Student: The target is an ATPase from an unclassified Microcoleus.

Target sequence: MREENLADEETWETLIAIYQGNPLWLELTATLIRELFDGRVAEFLQCEMPILDEGLQFQLSLAFGRLTQPELAAMSYLADRTEPVAVSQILNKIQLSPSELVNAVRSLKNRFLLDAIEQEKITLFSLNPVLKQYVKTHYS

Starting minibinder: SEALRRALEDPDLFLALRLFIAERIYAKGGSPEGRREVAEEFARDERALIRFIEERMREVARAQ

All structures and binding effects here come from a computational model, not from measurement. What does Y26Q+V60R do to the binder?

Tutor: Predicted affinity rises, and this variant becomes the template. Q26, in helix 2, lies against target I51 as the tyrosine did, and R60, in helix 4, keeps the valine's contacts with target N110 and F112. Polar side chains may suit these spots, but the partners are unchanged and neither mutation can be credited alone.

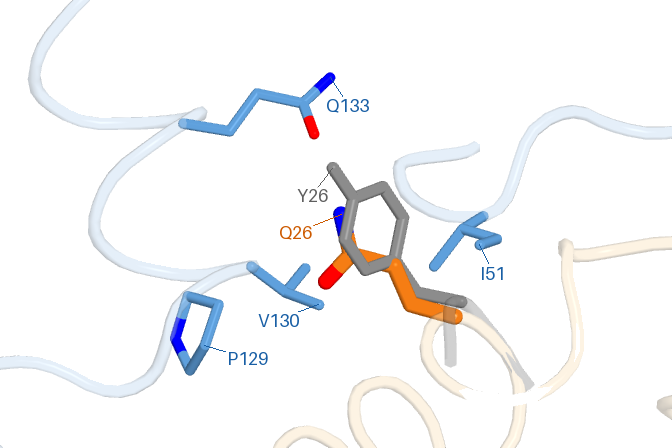
Y26Q beside target I51, P129, V130 and Q133, with the old side chain gray, the new one orange and target residues blue. The close-ups each come from a single predicted structure, whose polar contacts are dashed; a bond that most other predictions lack is treated as absent in the text.

Student: What about A16E?

Tutor: It is predicted to bind worse. Position 16, in helix 2, still rests on target F112, but the glutamate brings a negative charge close to target D115, which probably repels it. Binder E23 also loses its hydrogen bond to target N128.

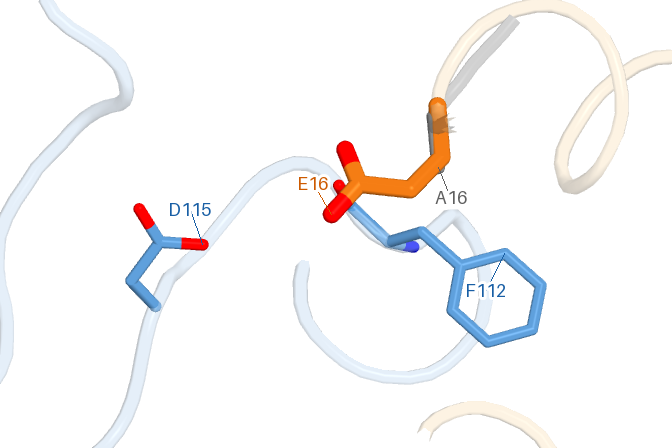
A16E with target F112 and D115.

Student: And E23Q+R60M?

Tutor: Predicted affinity falls. Binder E23 hydrogen-bonds to target N128, whereas Q23 only leans on it and on P129. M60 keeps target F112 but gives up N110. Either loss could be responsible, since the mutations come together.

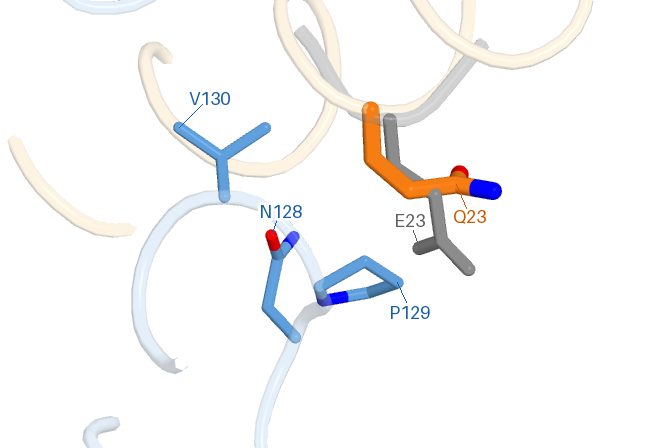
E23Q with target N128, P129 and V130.

Student: How does F20E fare?

Tutor: It is expected to hurt. Both side chains only graze target N128, so direct contacts explain little. Farther away, binder F42 loses a backbone hydrogen bond to target W25. The phenylalanine may support the binder's own fold, though that is an inference.

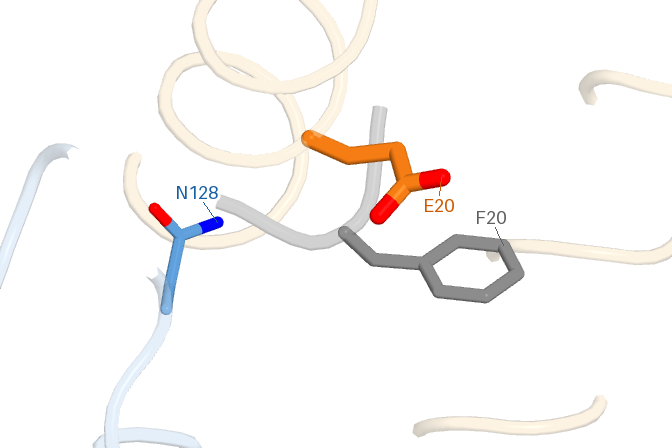
F20E near target N128.

Student: What happens with L4F+D12I?

Tutor: The pair is predicted to be damaging. In helix 1, L4 touches target L24, while F4 finds no steady partner. In helix 2, I12 stays against target R111 and F112 but cannot form the aspartate's salt bridge with R66. The bridge from binder R56 to target D115 also goes, so there are several possible causes.

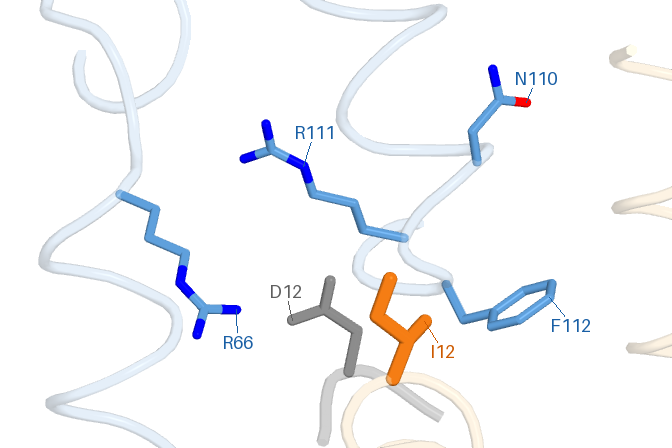
D12I among target R66, N110, R111 and F112.

Student: What does L13Y do?

Tutor: Predicted affinity falls. Either residue sits against target F112, and binder R60 trades its packing on target N110 for a hydrogen bond to that residue's backbone. No clear cause emerges, although tyrosine may simply fit beside the F112 ring less neatly than leucine.

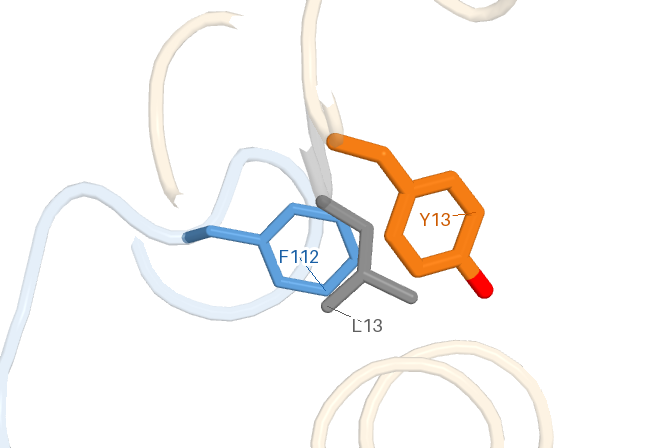
L13Y against target F112.

Student: And L8I+S31A?

Tutor: This variant is predicted to bind worse. With the branch moved closer to the backbone, residue 8 in helix 1 meets target E27 instead of T31, a less natural partner for a hydrocarbon. Loop residue 31 hardly reaches target C47 in either form. The exchange at 8 is the more visible change, but it isn't isolated.

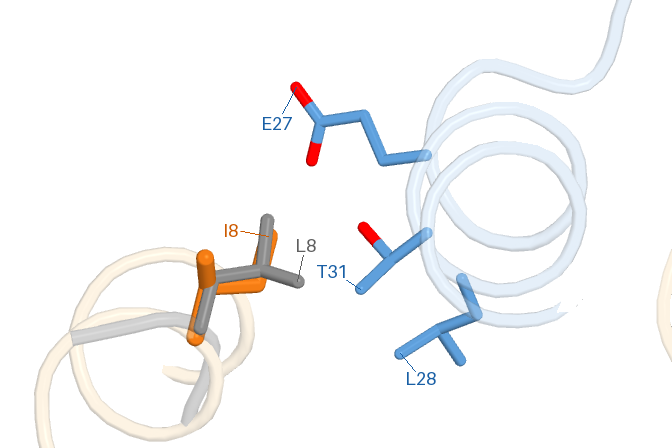
L8I with target E27, L28 and T31.

Student: What comes of A22F+A43L?

Tutor: Together they are expected to hurt. F22, in helix 2, adds target L56 to the alanine's contact with V130, while residue 43, in helix 3, moves from target Y19 to E27. The binder shifts, separating its F14 from target L32 and its D12 from F112. The added bulk may not fit the earlier arrangement.

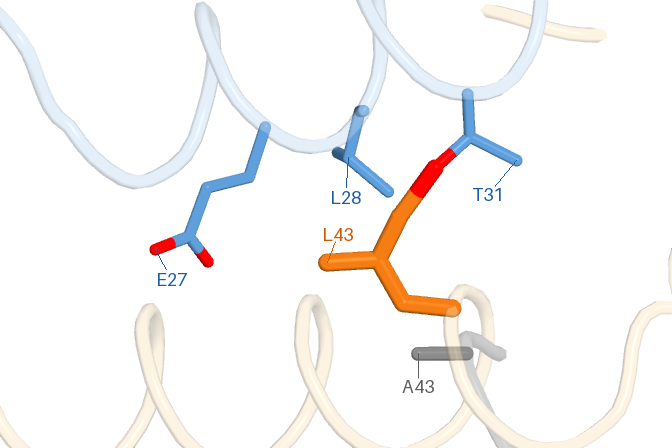
A43L with target E27, L28 and T31, the old binder laid onto the new pose.

Student: How about A43D?

Tutor: Predicted affinity rises, and the mutation joins the template. The alanine rests on target Y19, while the aspartate only brushes I18, Y19 and Q20, so no new bond accounts for the gain. It may be indirect: binder F14 picks up target L28 and binder I21 picks up W25, though other contacts lapse.

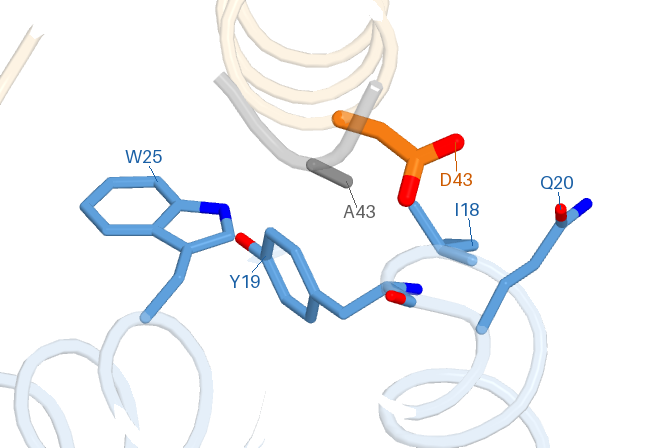
A43D near target I18, Y19, Q20 and W25.

Student: What is the effect of F14L+L49A?

Tutor: It is predicted to be damaging. F14, in helix 2, covers target L28 and L32, but the smaller leucine scarcely reaches T31 and L32. A49, in helix 4, still meets target W25 with less side chain to offer. Binder L17 also loses target L28, so thinner hydrophobic packing is a plausible cause.

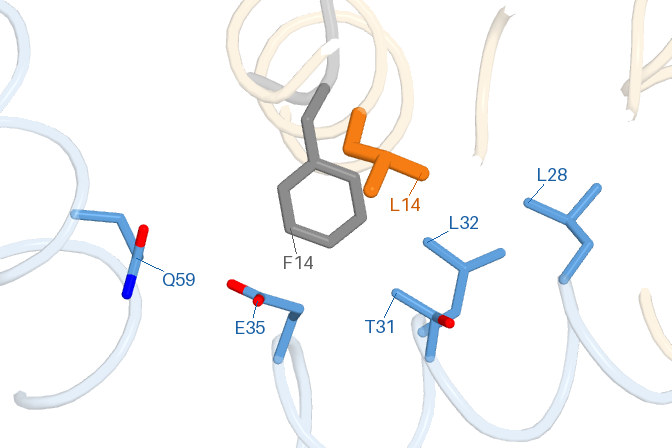
F14L with target L28, T31, L32, E35 and Q59.

Student: And S1R+F14R?

Tutor: Predicted affinity falls sharply. R1, at the binder's N-terminus, settles on target L24, which the serine hardly touched, while binder L4 loses it. R14 leaves target L28 and L32 for L36 and a salt bridge with E35. That bridge probably cannot replace the hydrophobic cover, though R1 may share the blame.

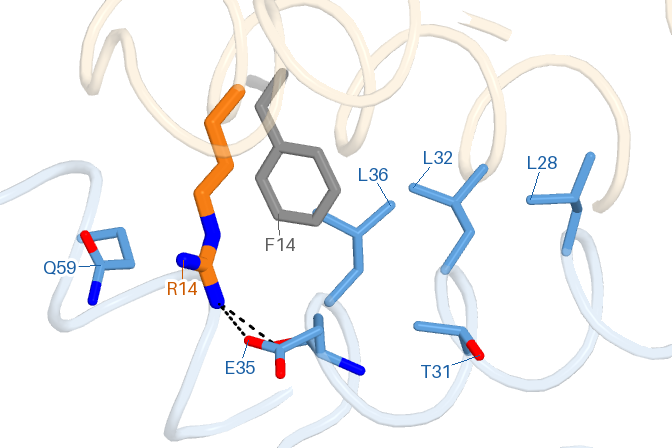
F14R with target L28, L32, E35 and L36.

Student: What does A16W do?

Tutor: It is predicted to bind worse. Tryptophan contacts target F112, as alanine already does, and binder F14 comes away from target L28. Since glutamate also lowers predicted affinity here, position 16 seems to have room for only a small side chain.

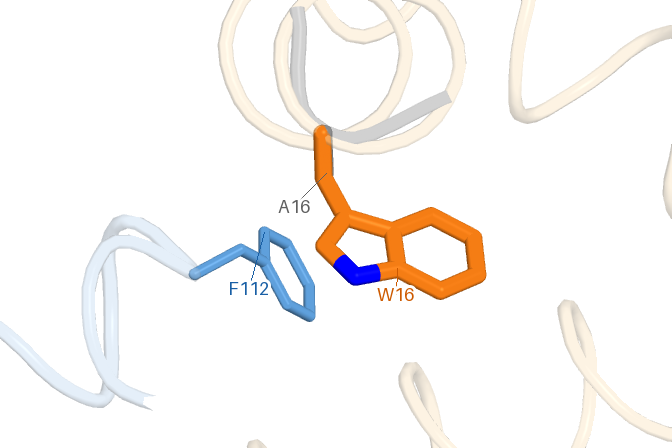
A16W against target F112.

Student: What about Q26I?

Tutor: This is expected to hurt. Isoleucine keeps target I51, but binder L19 loses target L56, A22 loses V130 and L49 loses W25. A branched side chain may disturb how the helix sits. Evidently a hydrophobic neighbour does not guarantee that a hydrophobic residue is favored.

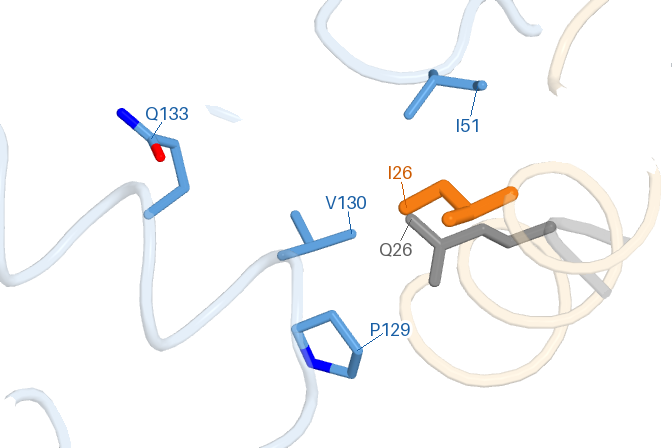
Q26I beside target I51, P129, V130 and Q133.

Student: How does L15I+A63N turn out?

Tutor: It is predicted to be advantageous and becomes the template. Residue 15, in helix 2, moves from target L60 to Q59. At the end of helix 4, where alanine made only glancing contact, N63 hydrogen-bonds to target N110 and the R106 backbone and rests against K109.

The binder also shifts, with L4 leaving target L24, and F14 and L17 leaving L28. The asparagine's bonds are an appealing explanation, but its effect can't be separated from that of I15 or the movement.

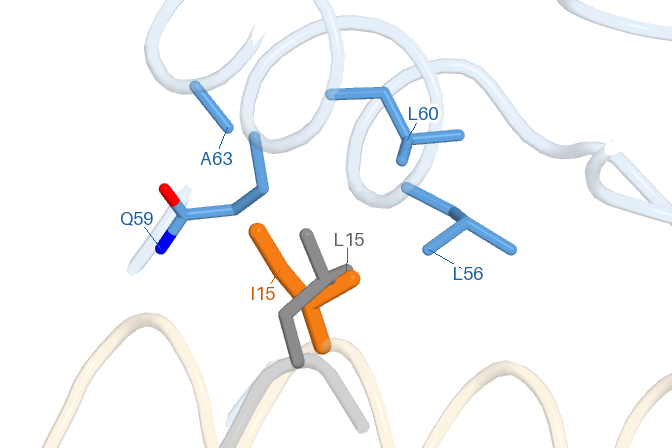
L15I with target L56, Q59, L60 and A63.

Student: What happens with L8F?

Tutor: It is predicted to be tolerated, with no real change, so the template keeps leucine. In the shifted pose, binder L8 touches target I33. F8 adds target L15, Y19 and T29, plus a backbone hydrogen bond to Y19. A wider footprint need not mean higher predicted affinity.

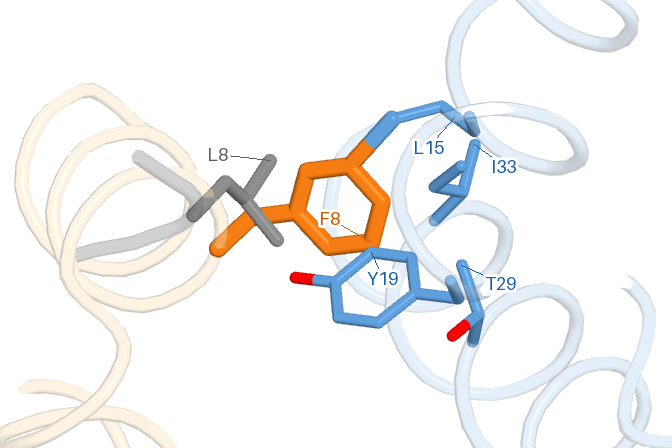
L8F among target L15, Y19, T29 and I33.

Student: And P32H?

Tutor: Predicted affinity falls. The proline, in helix 3, only skims target Q46 and E48, while histidine lies against E48. That contact doesn't explain the loss. Proline's rigidity may help shape the start of this helix.

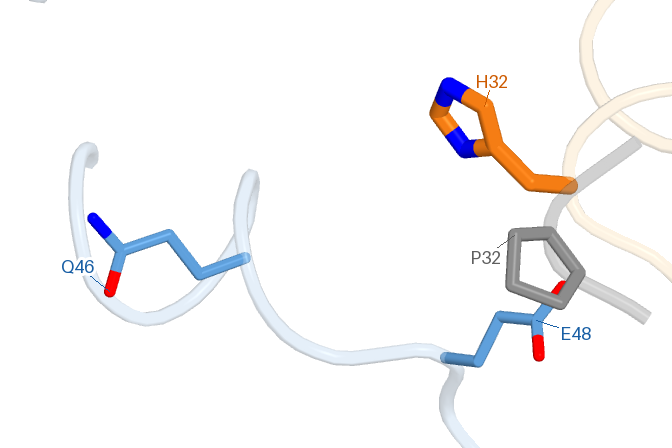
P32H near target Q46 and E48.

Student: What does R18Y+D43Y do?

Tutor: It is predicted to bind much worse. R18, in helix 2, forms a salt bridge with target D53 and lies along L56. Y18 contacts target L32, L52, G55 and L56, with hydrogen bonds to the L52 and L56 backbone, but the bridge is gone and the binder moves. Y43 just grazes target Q20, where D43 had no steady partner. The lost charge pair is a likely cause, though it isn't tested alone.

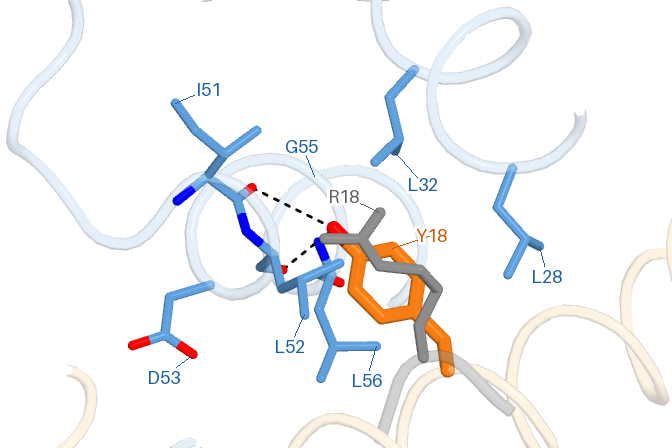
R18Y with target L32, L52, D53, G55 and L56.

Student: How about E23S?

Tutor: Predicted affinity holds about level, and E23 stays in the template. Serine keeps the hydrogen bond to target N128 while giving up the packing on N128 and P129, and the pose shifts. Glutamine did the reverse in a variant predicted to bind worse, which suggests the bond matters more than charge or length.

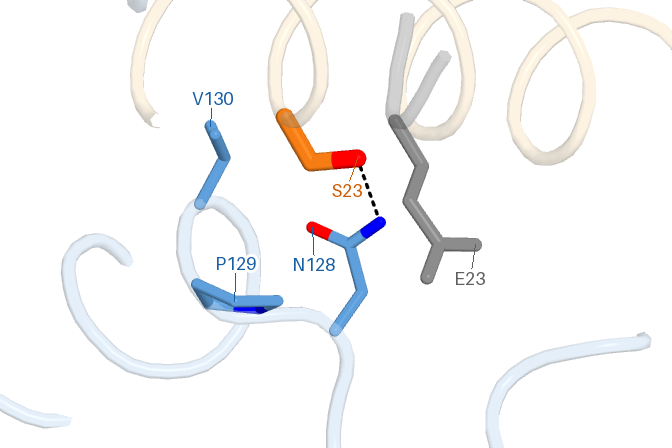
E23S with target N128, P129 and V130.

Student: And D12R?

Tutor: It is predicted to be severely damaging. Binder D12 sits against target R111, and with arginine the model cannot place the binder reliably, so there are no new contacts to interpret. Repulsion from R111 is a reasonable guess, and the earlier isoleucine variant also fits a preference for an acid here.

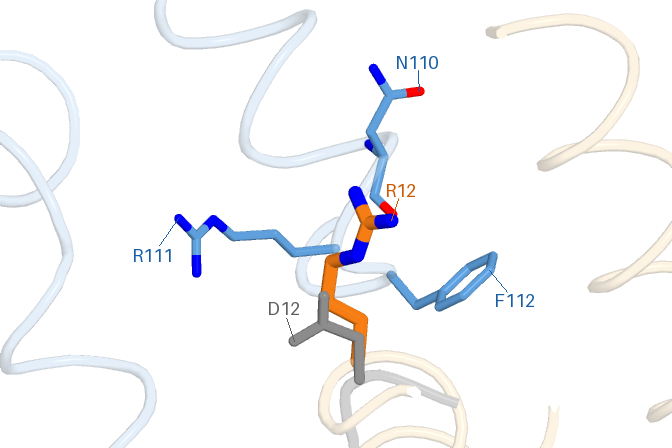
D12R near target N110, R111 and F112, the variant laid onto the earlier design's pose.

Student: Which design comes out best overall?

Tutor: The template carrying L15I+Y26Q+A43D+V60R+A63N. It is predicted to bind far better than the starting design, and its interface is modelled with confidence.

Final sequence: SEALRRALEDPDLFIALRLFIAERIQAKGGSPEGRREVAEEFDRDERALIRFIEERMRERARNQ

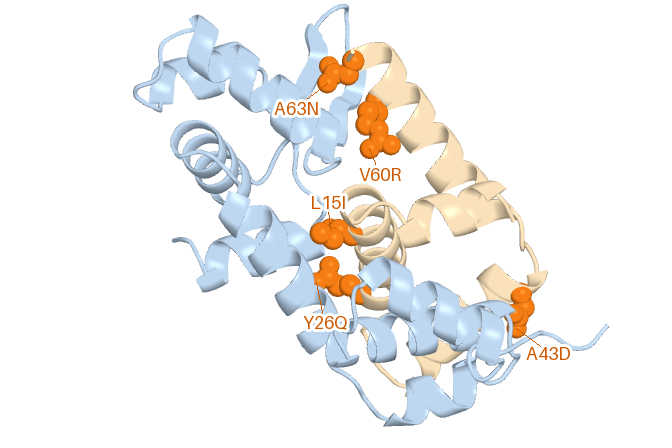
The whole final complex, with the target pale blue, the binder pale orange and side chains that differ from the start as orange spheres.

Student: So what does this target want from a binder?

Tutor: The predictions favor an interface built on helix 2, supported by helix 4. Target F112 is surrounded by binder L13, A16, R56 and R60, with leucine preferred at 13 and a small residue at 16. Binder L19 and A22 cover target V130, and I25 and Q26 meet I51, with glutamine preferred to isoleucine at 26. Variants that replace F14, which ends up on target W25 and T29, are predicted to bind worse, so an aromatic seems advisable there.

On the polar side, the predictions favor an acid at 12 beside target R111, arginine at 18 opposite D53, and a hydrogen-bonding residue at 23 for N128. N63 reaching target R106 and N110 also looks useful, though its evidence, like that for R18, comes from paired mutations. D43 and P32 are favored despite little direct contact.

They disfavor like charges facing target R111 or D115, bulk at 16 and possibly 22, and an acid in place of F20. They also argue against trading an established salt bridge or hydrophobic contact merely for a larger footprint.